# Side-chain swaps in a nanobody against a CheY-like receiver domain

The target is bacterial CheY, or a CheY-like receiver domain, from Pseudomonadota. The binder is a nanobody, numbered sequentially along its chain. All structures and binding outcomes here are computed, not measured.

Target sequence: MKILITEDEPIVADELEAIVTDLGHQVVGIAGSSRRAFKLAETTGCDLAFVDVHLSDGMTGPAVARHLSEDAHATVIFTTSNPRHVPADFSSACGILVKPYSEHSVKSAVAFVVDCMETGRSLRPKPRTLELSPAYAARWKVS

Starting design: EVQLVESGGGLVQAGGSLRLSCVASGINISDNRMAWYRQPPGNERDWVATIFETDTAYADSVKGRFTVSRDNAKNTLYLQMNSLEPEDTATYYCWDVRNAIWGQGTLVTVSS

The starting design sits across two stretches of the target. Its CDR2 lies along the target's Arg84 to Asp89, while its framework and CDR3 cover the target's Glu131 to Lys141. In CDR1, Arg33 hydrogen-bonds to the backbone of the target's Pro83, Val86 and Pro87, rests against Val86 and Phe90, and forms a salt bridge with Glu131. The binder's Ala35, Tyr37, Trp47, Thr50 and Val97 gather around the target's Pro134.

## Variant 1

The swaps are alanine 35 to isoleucine in CDR1 and glutamate 53 to tyrosine in CDR2. Ala35 touches the target's Pro134, and Glu53 forms a salt bridge with its Arg84. The predicted binding outcome, relative to the starting design, is a loss.

Ile35 and Tyr53 touch the same partners, but the pose shifts. Despite some new packing elsewhere, the binder's Arg33 loses its Glu131 salt bridge and Pro87 hydrogen bond, and its Tyr37 loses a hydrogen bond to Pro134. Extra bulk at 35 may push the binder out of position. Neither swap is kept.

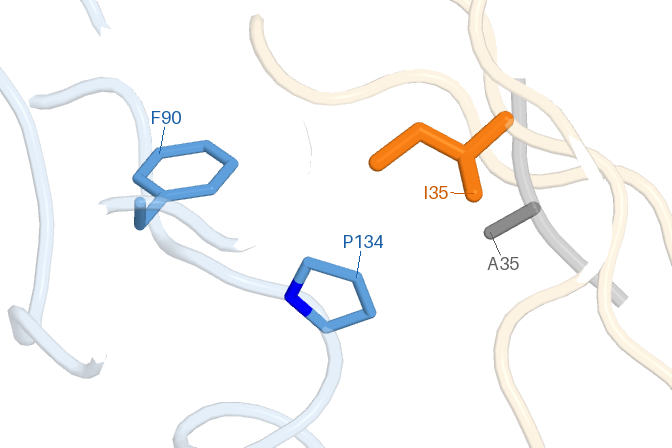
Alanine 35 to isoleucine near the target's Phe90 and Pro134, with the old side chain gray, the new one orange and target residues blue. In every panel, a dashed line is a polar contact in that particular model; the text counts only contacts that most of the models share.

## Variant 2

Glutamate 53 to leucine comes with aspartate 55 to glutamine, both in CDR2. Glu53 pairs with the target's Arg84, while Asp55 touches its Ala88 and hydrogen-bonds to that residue's backbone. Here is how this variant comes out: it is predicted to bind about as well as the starting design.

Leu53 lies against Arg84. Gln55 keeps the hydrogen bond but leans on the target's Pro87, and the binder's Ala57 loses touch with Ala88. The salt bridge at 53 appears replaceable, although opposing effects could be cancelling. The starting design stays.

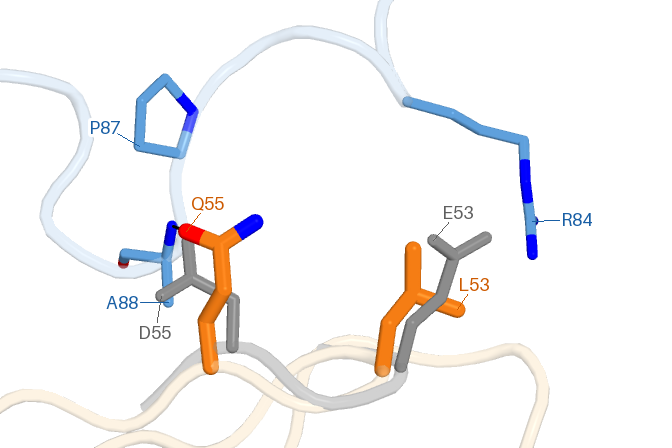
Glutamate 53 to leucine and aspartate 55 to glutamine, with the target's Arg84, Pro87 and Ala88.

## Variant 3

Glutamate 53 to glycine is paired with valine 97 to alanine in CDR3. Glu53 meets the target's Arg84, and Val97 sits against its Glu131 and Pro134. Benchmarked against the best design so far, this variant ranks far lower for predicted binding.

No reliable pose emerges, so there are no new contacts to read. Both swaps trim side chains, plausibly leaving gaps on both sides of the interface. They are dropped.

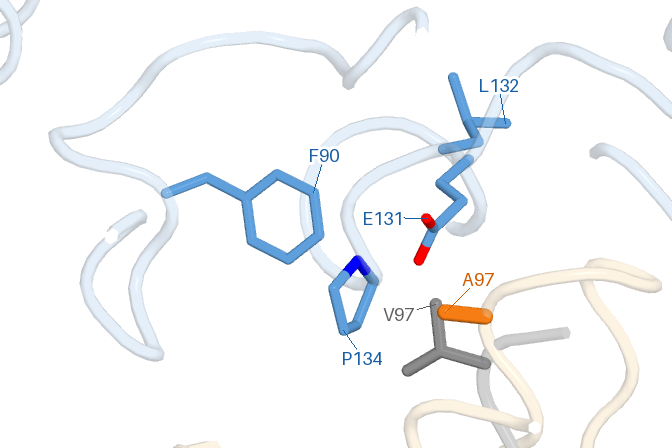
Valine 97 to alanine, with the target's Phe90, Glu131, Leu132 and Pro134.

## Variant 4

The swaps are arginine 33 to leucine and, in CDR2, phenylalanine 52 to leucine. Arg33 links the target's Pro83 to Pro87 backbone with Glu131, and Phe52 rests on the target's Arg84. Under these swaps, predicted binding is much worse.

The binder cannot be placed with confidence. Leucine's side chain offers neither hydrogen bonds nor charge, which makes position 33 the likelier cause. Neither swap carries forward.

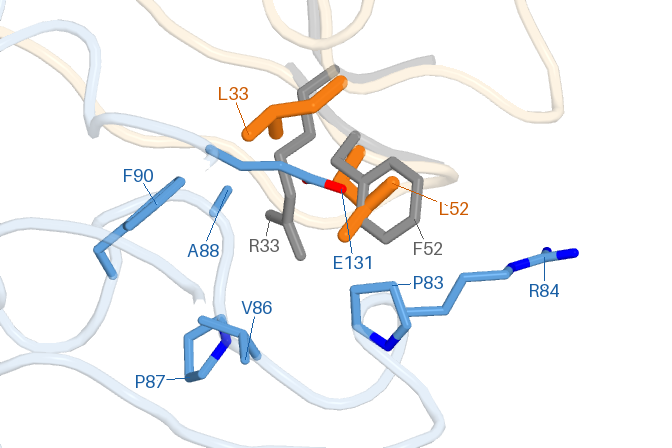
Arginine 33 to leucine and phenylalanine 52 to leucine, with the target's Pro83, Arg84, Val86, Pro87, Phe90 and Glu131.

## Variant 5

Phenylalanine 52 to isoleucine accompanies valine 97 to alanine. Phe52 contacts the target's Arg84, and Val97 its Glu131 and Pro134. The entry for this pair lists its computed effect on binding as strongly unfavorable.

The pose is again uncertain. Ala97 is shared with variant 3, suggesting that valine's methyl groups fill useful space, though Ile52 may also contribute. The starting design remains.

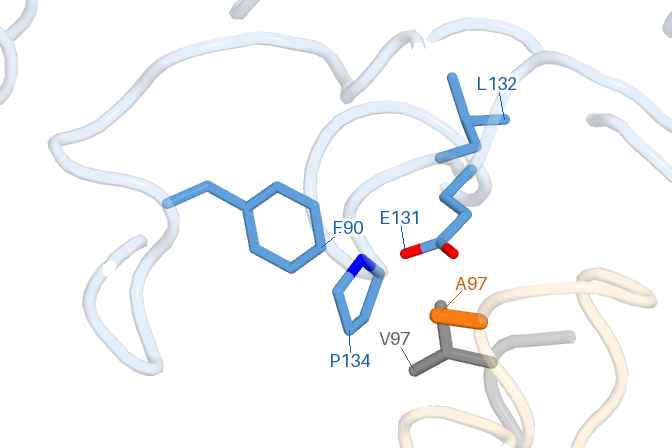
Valine 97 to alanine beside the target's Phe90, Glu131, Leu132 and Pro134.

## Variant 6

Glutamate 53 to leucine is combined with threonine 54 to serine in CDR2. Glu53 has its salt bridge to the target's Arg84, while Thr54 makes no lasting contact. This variant versus the best design so far: stronger in predicted binding.

Leu53 lies against Arg84, and Ser54 stays clear of the target. Arginine has a hydrocarbon stem that can suit a nonpolar neighbor, and an exposed salt bridge often adds little because water competes for both charges. Still, Leu53 brought no net gain alongside Gln55, so Ser54 may share the credit. Both swaps carry forward.

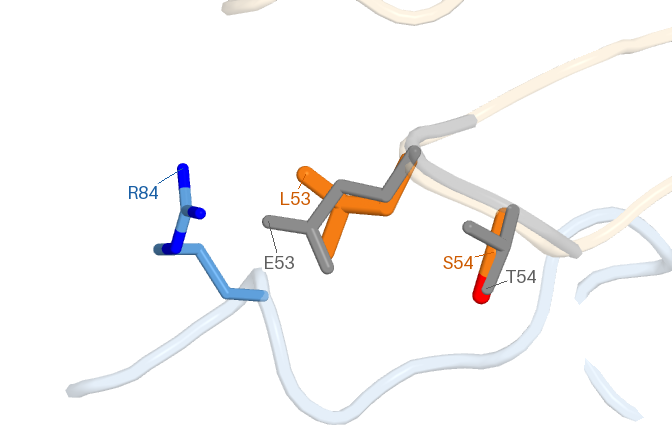
Glutamate 53 to leucine and threonine 54 to serine, with the target's Arg84.

## Variant 7

The swaps are leucine 53 to glutamate and valine 97 to aspartate. Leu53 touches the target's Arg84, and Val97 its Glu131 and Pro134. The predicted binding outcome, compared with variant 6, is a large loss.

No dependable pose is found. The starting design accommodates Glu53, so suspicion falls on Asp97, which would put a negative charge beside Glu131 and against a nonpolar proline ring. Both swaps are discarded.

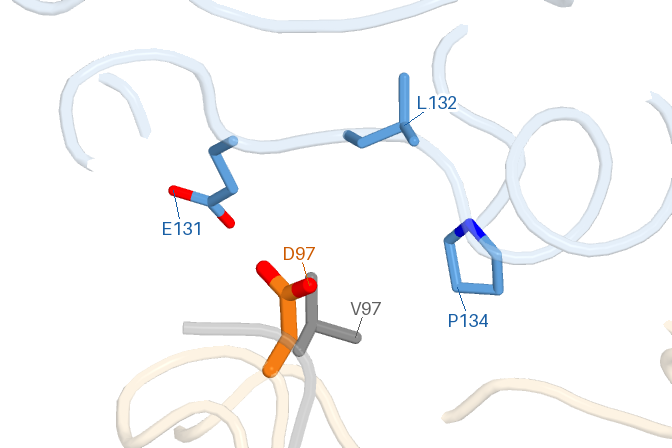
Valine 97 to aspartate, overlaid on the earlier pose, with the target's Glu131, Leu132 and Pro134.

## Variant 8

Arginine 33 to tryptophan comes with alanine 57 to asparagine in CDR2. Arg33 bonds to the target's loop backbone and Glu131, while Ala57 sits against its Ala88 and Asp89. As for how this variant fares, it is predicted to bind far worse.

The complex has no trustworthy arrangement. A rigid, neutral indole probably cannot reproduce arginine's spread of hydrogen bonds, and Asn57 may crowd the loop. Variant 6 stays.

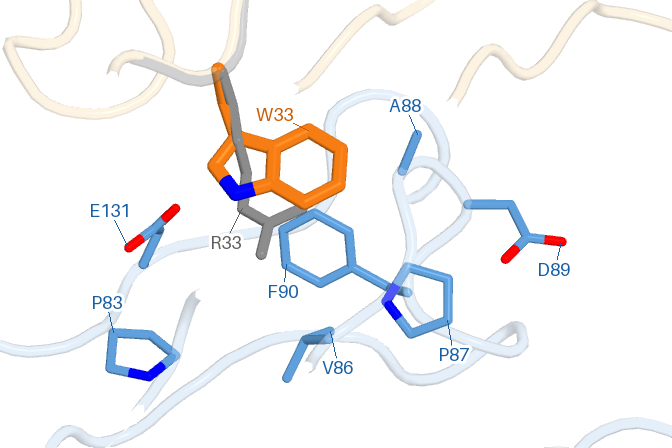
Arginine 33 to tryptophan, overlaid on the earlier pose, with the target's Pro83, Val86, Pro87, Phe90 and Glu131.

## Variant 9

Arginine 33 to lysine is paired with threonine 50 to glycine in CDR2. Arg33 reaches the target's loop backbone and Glu131, and Thr50 touches its Pro134. Benchmarked against the best design so far, the pair ranks much lower for computed binding.

The binder has no clear placement. Lysine keeps the charge but lacks arginine's broad, flat guanidinium group, while glycine removes packing and may loosen the strand. Either could be responsible, and neither is kept.

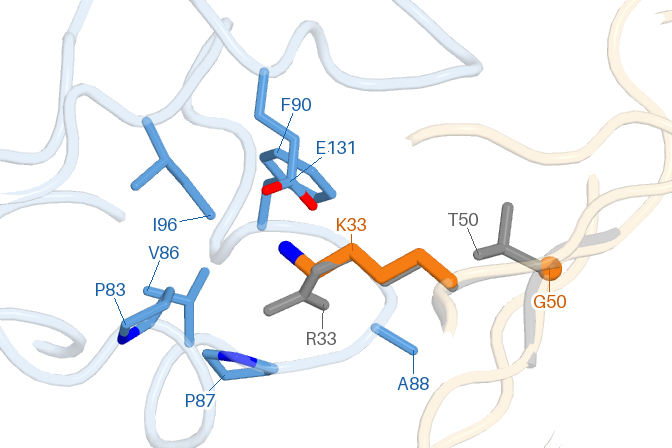
Arginine 33 to lysine and threonine 50 to glycine, overlaid on the earlier pose, with the target's Pro83, Val86, Pro87, Phe90 and Glu131.

## Variant 10

Arginine 33 to lysine now accompanies aspartate 55 to glutamate. Arg33 bonds to the target's Pro83, Val86, Pro87 and Glu131, and Asp55 to its Ala88 backbone. With these swaps, modelled binding is far worse.

This time the contacts can be read. Lys33 keeps the hydrogen bonds to Pro83 and Val86 and still touches Phe90, but loses the Pro87 bond, the packing against Val86 and the Glu131 salt bridge. Glu55 makes the same contacts as Gln55 in variant 2, which came out level. The likely problem is that lysine's single amino group cannot span both the loop and Glu131. Variant 6 stands.

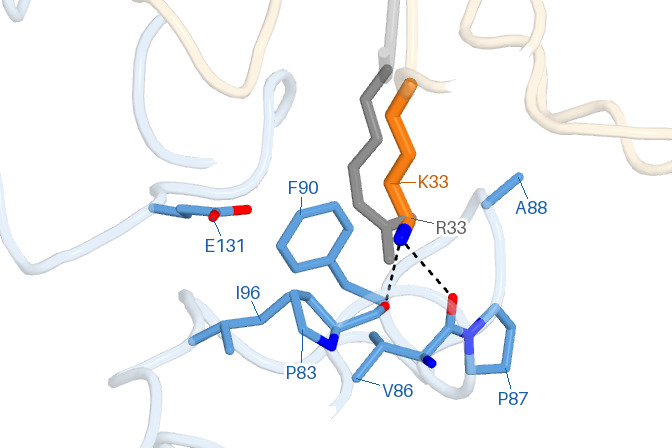
Arginine 33 to lysine, with the target's Pro83, Val86, Pro87, Phe90 and Glu131.

## Variant 11

The swaps are arginine 33 to histidine and, in CDR2, threonine 56 to arginine. Arg33 joins the target's loop to Glu131, whereas Thr56 only grazes its Ala88. The predicted effect on binding goes down as strongly unfavorable.

No convincing pose results. Histidine is shorter than arginine and mostly neutral, so it probably misses the same partners. The part played by Arg56 is unknown, and both are dropped.

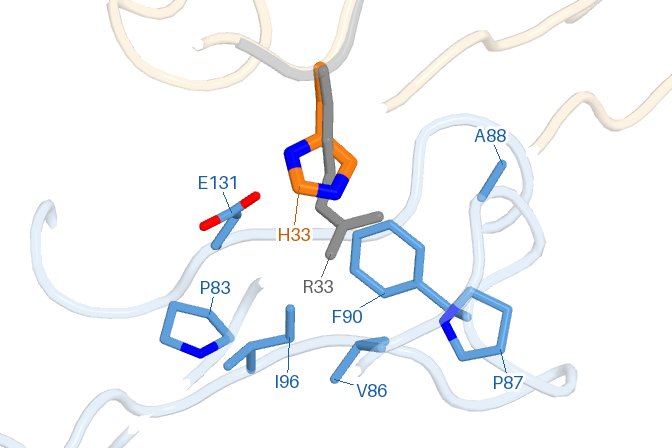
Arginine 33 to histidine, overlaid on the earlier pose, with the target's Pro83, Val86, Pro87, Phe90 and Glu131.

## Variant 12

Arginine 33 to glycine comes with arginine 98 to lysine in CDR3. Arg33 contacts the target's loop, Phe90 and Glu131, while Arg98 just brushes Glu131. This variant versus the best design so far: much weaker in predicted binding.

The pose is unresolved. Glycine removes everything the side chain at 33 supplies, which likely outweighs the mild change at 98. Variant 6 remains.

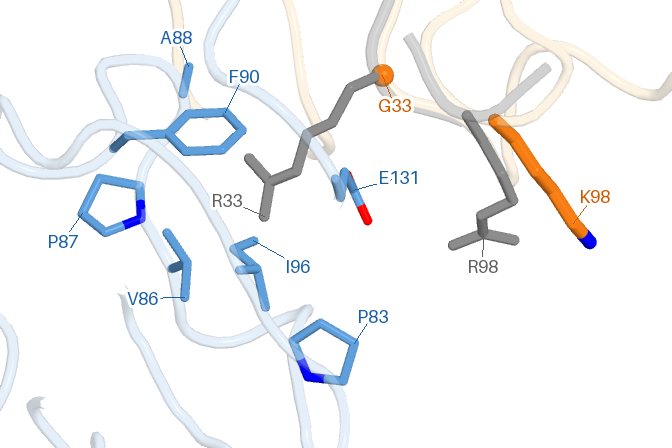
Arginine 33 to glycine and arginine 98 to lysine, overlaid on the earlier pose, with the target's Pro83, Val86, Pro87, Phe90 and Glu131.

## Variant 13

Arginine 33 to lysine is combined with phenylalanine 52 to tyrosine. Arg33 bonds to the target's loop and Glu131, and Phe52 lies on its Arg84. The computed binding outcome, against variant 6, is a large loss.

No pose can be trusted. Lys33 has now accompanied a steep drop with three different partner swaps, suggesting that positive charge alone is insufficient here. Neither swap is kept.

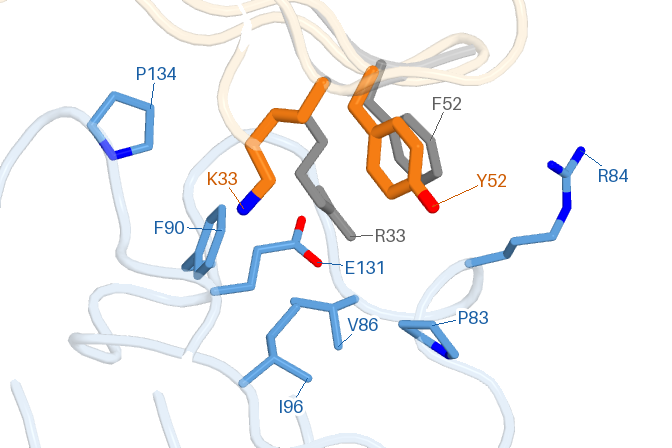
Arginine 33 to lysine and phenylalanine 52 to tyrosine, overlaid on the earlier pose, with the target's Pro83, Arg84, Val86, Phe90 and Glu131.

## Variant 14

The swaps are leucine 53 to phenylalanine and, in CDR3, tryptophan 95 to glutamine. Leu53 touches the target's Arg84, and Trp95 its Pro134. Here is where this variant lands: it is predicted to bind better than variant 6.

Phe53 rests on Arg84, where an aromatic face could favor the positive charge. The similar Tyr53 was part of a loss, but alongside Ile35. Gln95 makes no persistent contact, and the binder's Thr50 also leaves Pro134, so the contacts do not fully explain the gain. Both swaps carry forward.

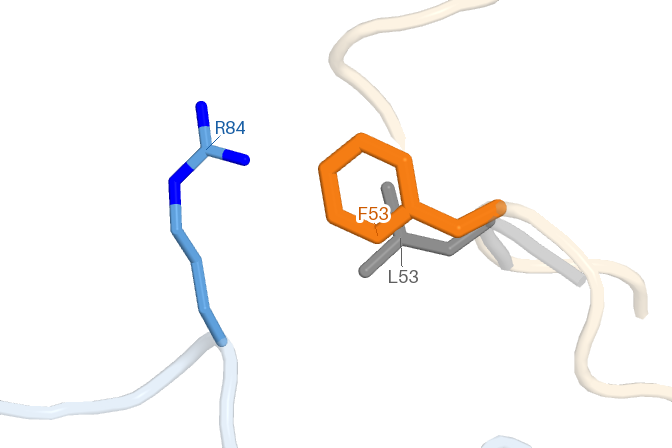
Leucine 53 to phenylalanine, with the target's Arg84.

## Variant 15

Asparagine 28 to serine in CDR1 accompanies phenylalanine 52 to leucine. Asn28 has no regular target contact, and Phe52 sits against the target's Arg84. Benchmarked against variant 14, this variant ranks higher for predicted binding.

Leu52 still touches Arg84, Ser28 stays off the target, and the backbone of the binder's Asp31 gains a hydrogen bond to Arg84. Either the smaller residue at 52 or a subtle change in CDR1 could allow that approach. The result also points to Leu33 as the trouble in variant 4. Both swaps carry forward.

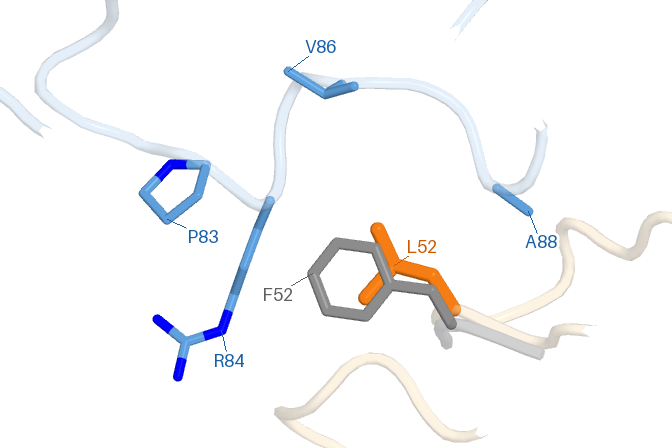
Phenylalanine 52 to leucine, with the target's Pro83, Arg84, Val86 and Ala88.

## Variant 16

Aspartate 31 to tryptophan is paired with arginine 33 to valine, both in CDR1. Asp31 bonds through its backbone to the target's Arg84, and Arg33 to the target's loop and Glu131. Under this pair, predicted binding is much worse.

The binder's position is uncertain. Short, nonpolar valine cannot supply arginine's bonds, and Trp31 may disturb the neighboring backbone. Variant 15 stays.

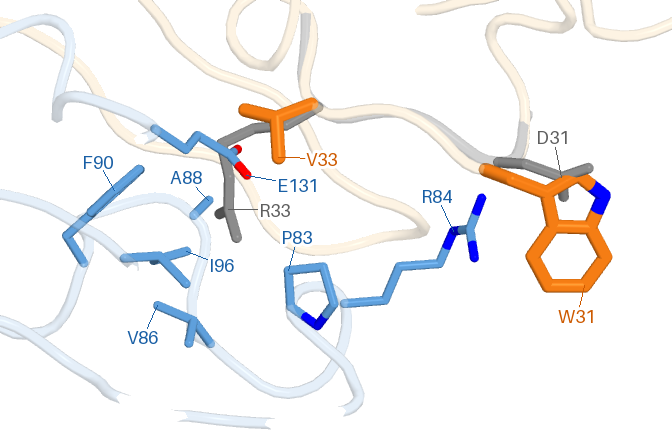
Aspartate 31 to tryptophan and arginine 33 to valine, overlaid on the earlier pose, with the target's Pro83, Arg84, Val86, Phe90 and Glu131.

## Variant 17

The swaps are arginine 33 to leucine and arginine 98 to phenylalanine. Both arginines now form salt bridges with the target's Glu131, and Arg33 also bonds to the loop backbone. The entry for this variant gives its predicted effect on binding as strongly unfavorable.

There is no reliable pose. The swaps would strip Glu131 of its positive partners and leave the loop's carbonyls facing hydrocarbon, a plausible cause. Neither is kept.

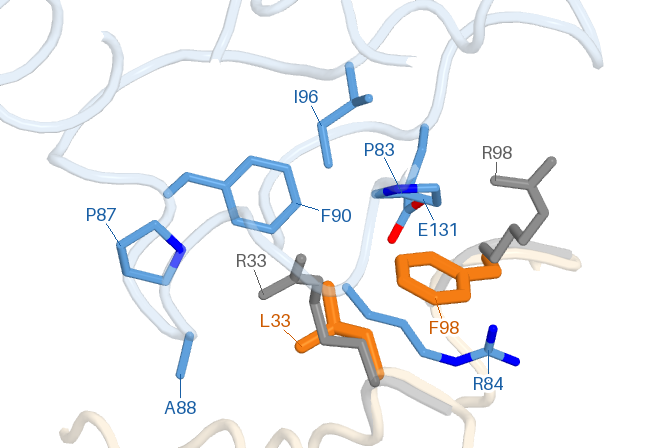
Arginine 33 to leucine and arginine 98 to phenylalanine, overlaid on the earlier pose, with the target's Pro83, Pro87, Phe90 and Glu131.

## The final design and what the target wants

Variant 15 is the best overall, with a confidently modelled interface and far better predicted binding than the start. It carries Ser28, Leu52, Phe53, Ser54 and Gln95.

Final design: EVQLVESGGGLVQAGGSLRLSCVASGISISDNRMAWYRQPPGNERDWVATILFSDTAYADSVKGRFTVSRDNAKNTLYLQMNSLEPEDTATYYCQDVRNAIWGQGTLVTVSS

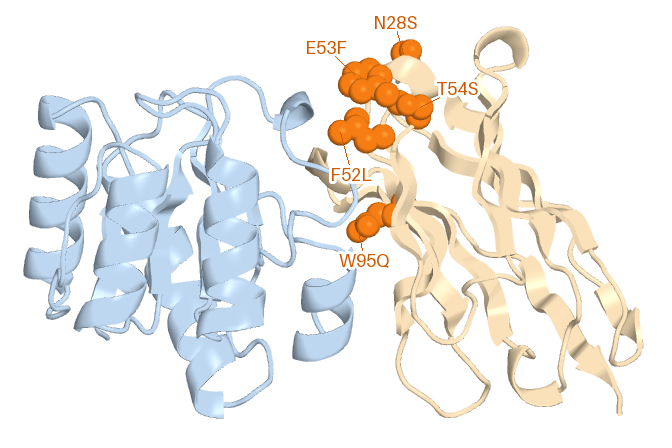
The whole final complex, with the target pale blue, the binder pale orange and side chains that differ from the start as orange spheres.

Above all, the predictions favor arginine at binder position 33, where it reaches both the target's Pro83 to Pro87 backbone and Glu131. Every variant replacing it falls sharply, even with lysine, although each includes a second swap. The binder's Arg98 gives Glu131 further positive charge.

Around the target's Arg84, the predictions favor nonpolar side chains, with leucine at binder position 52 and phenylalanine at 53, plus a backbone hydrogen bond from 31. The binder's Asp55 and Ala57 serve the target's Ala88, and lengthening 55 shows no benefit.

At the target's Pro134, they favor snug packing from the binder's Ala35, Tyr37, Trp47 and Val97, while tryptophan at 95 appears dispensable. The changes to avoid, on this evidence, are added bulk at 35, a smaller or acidic side chain at 97, and any replacement of Arg33.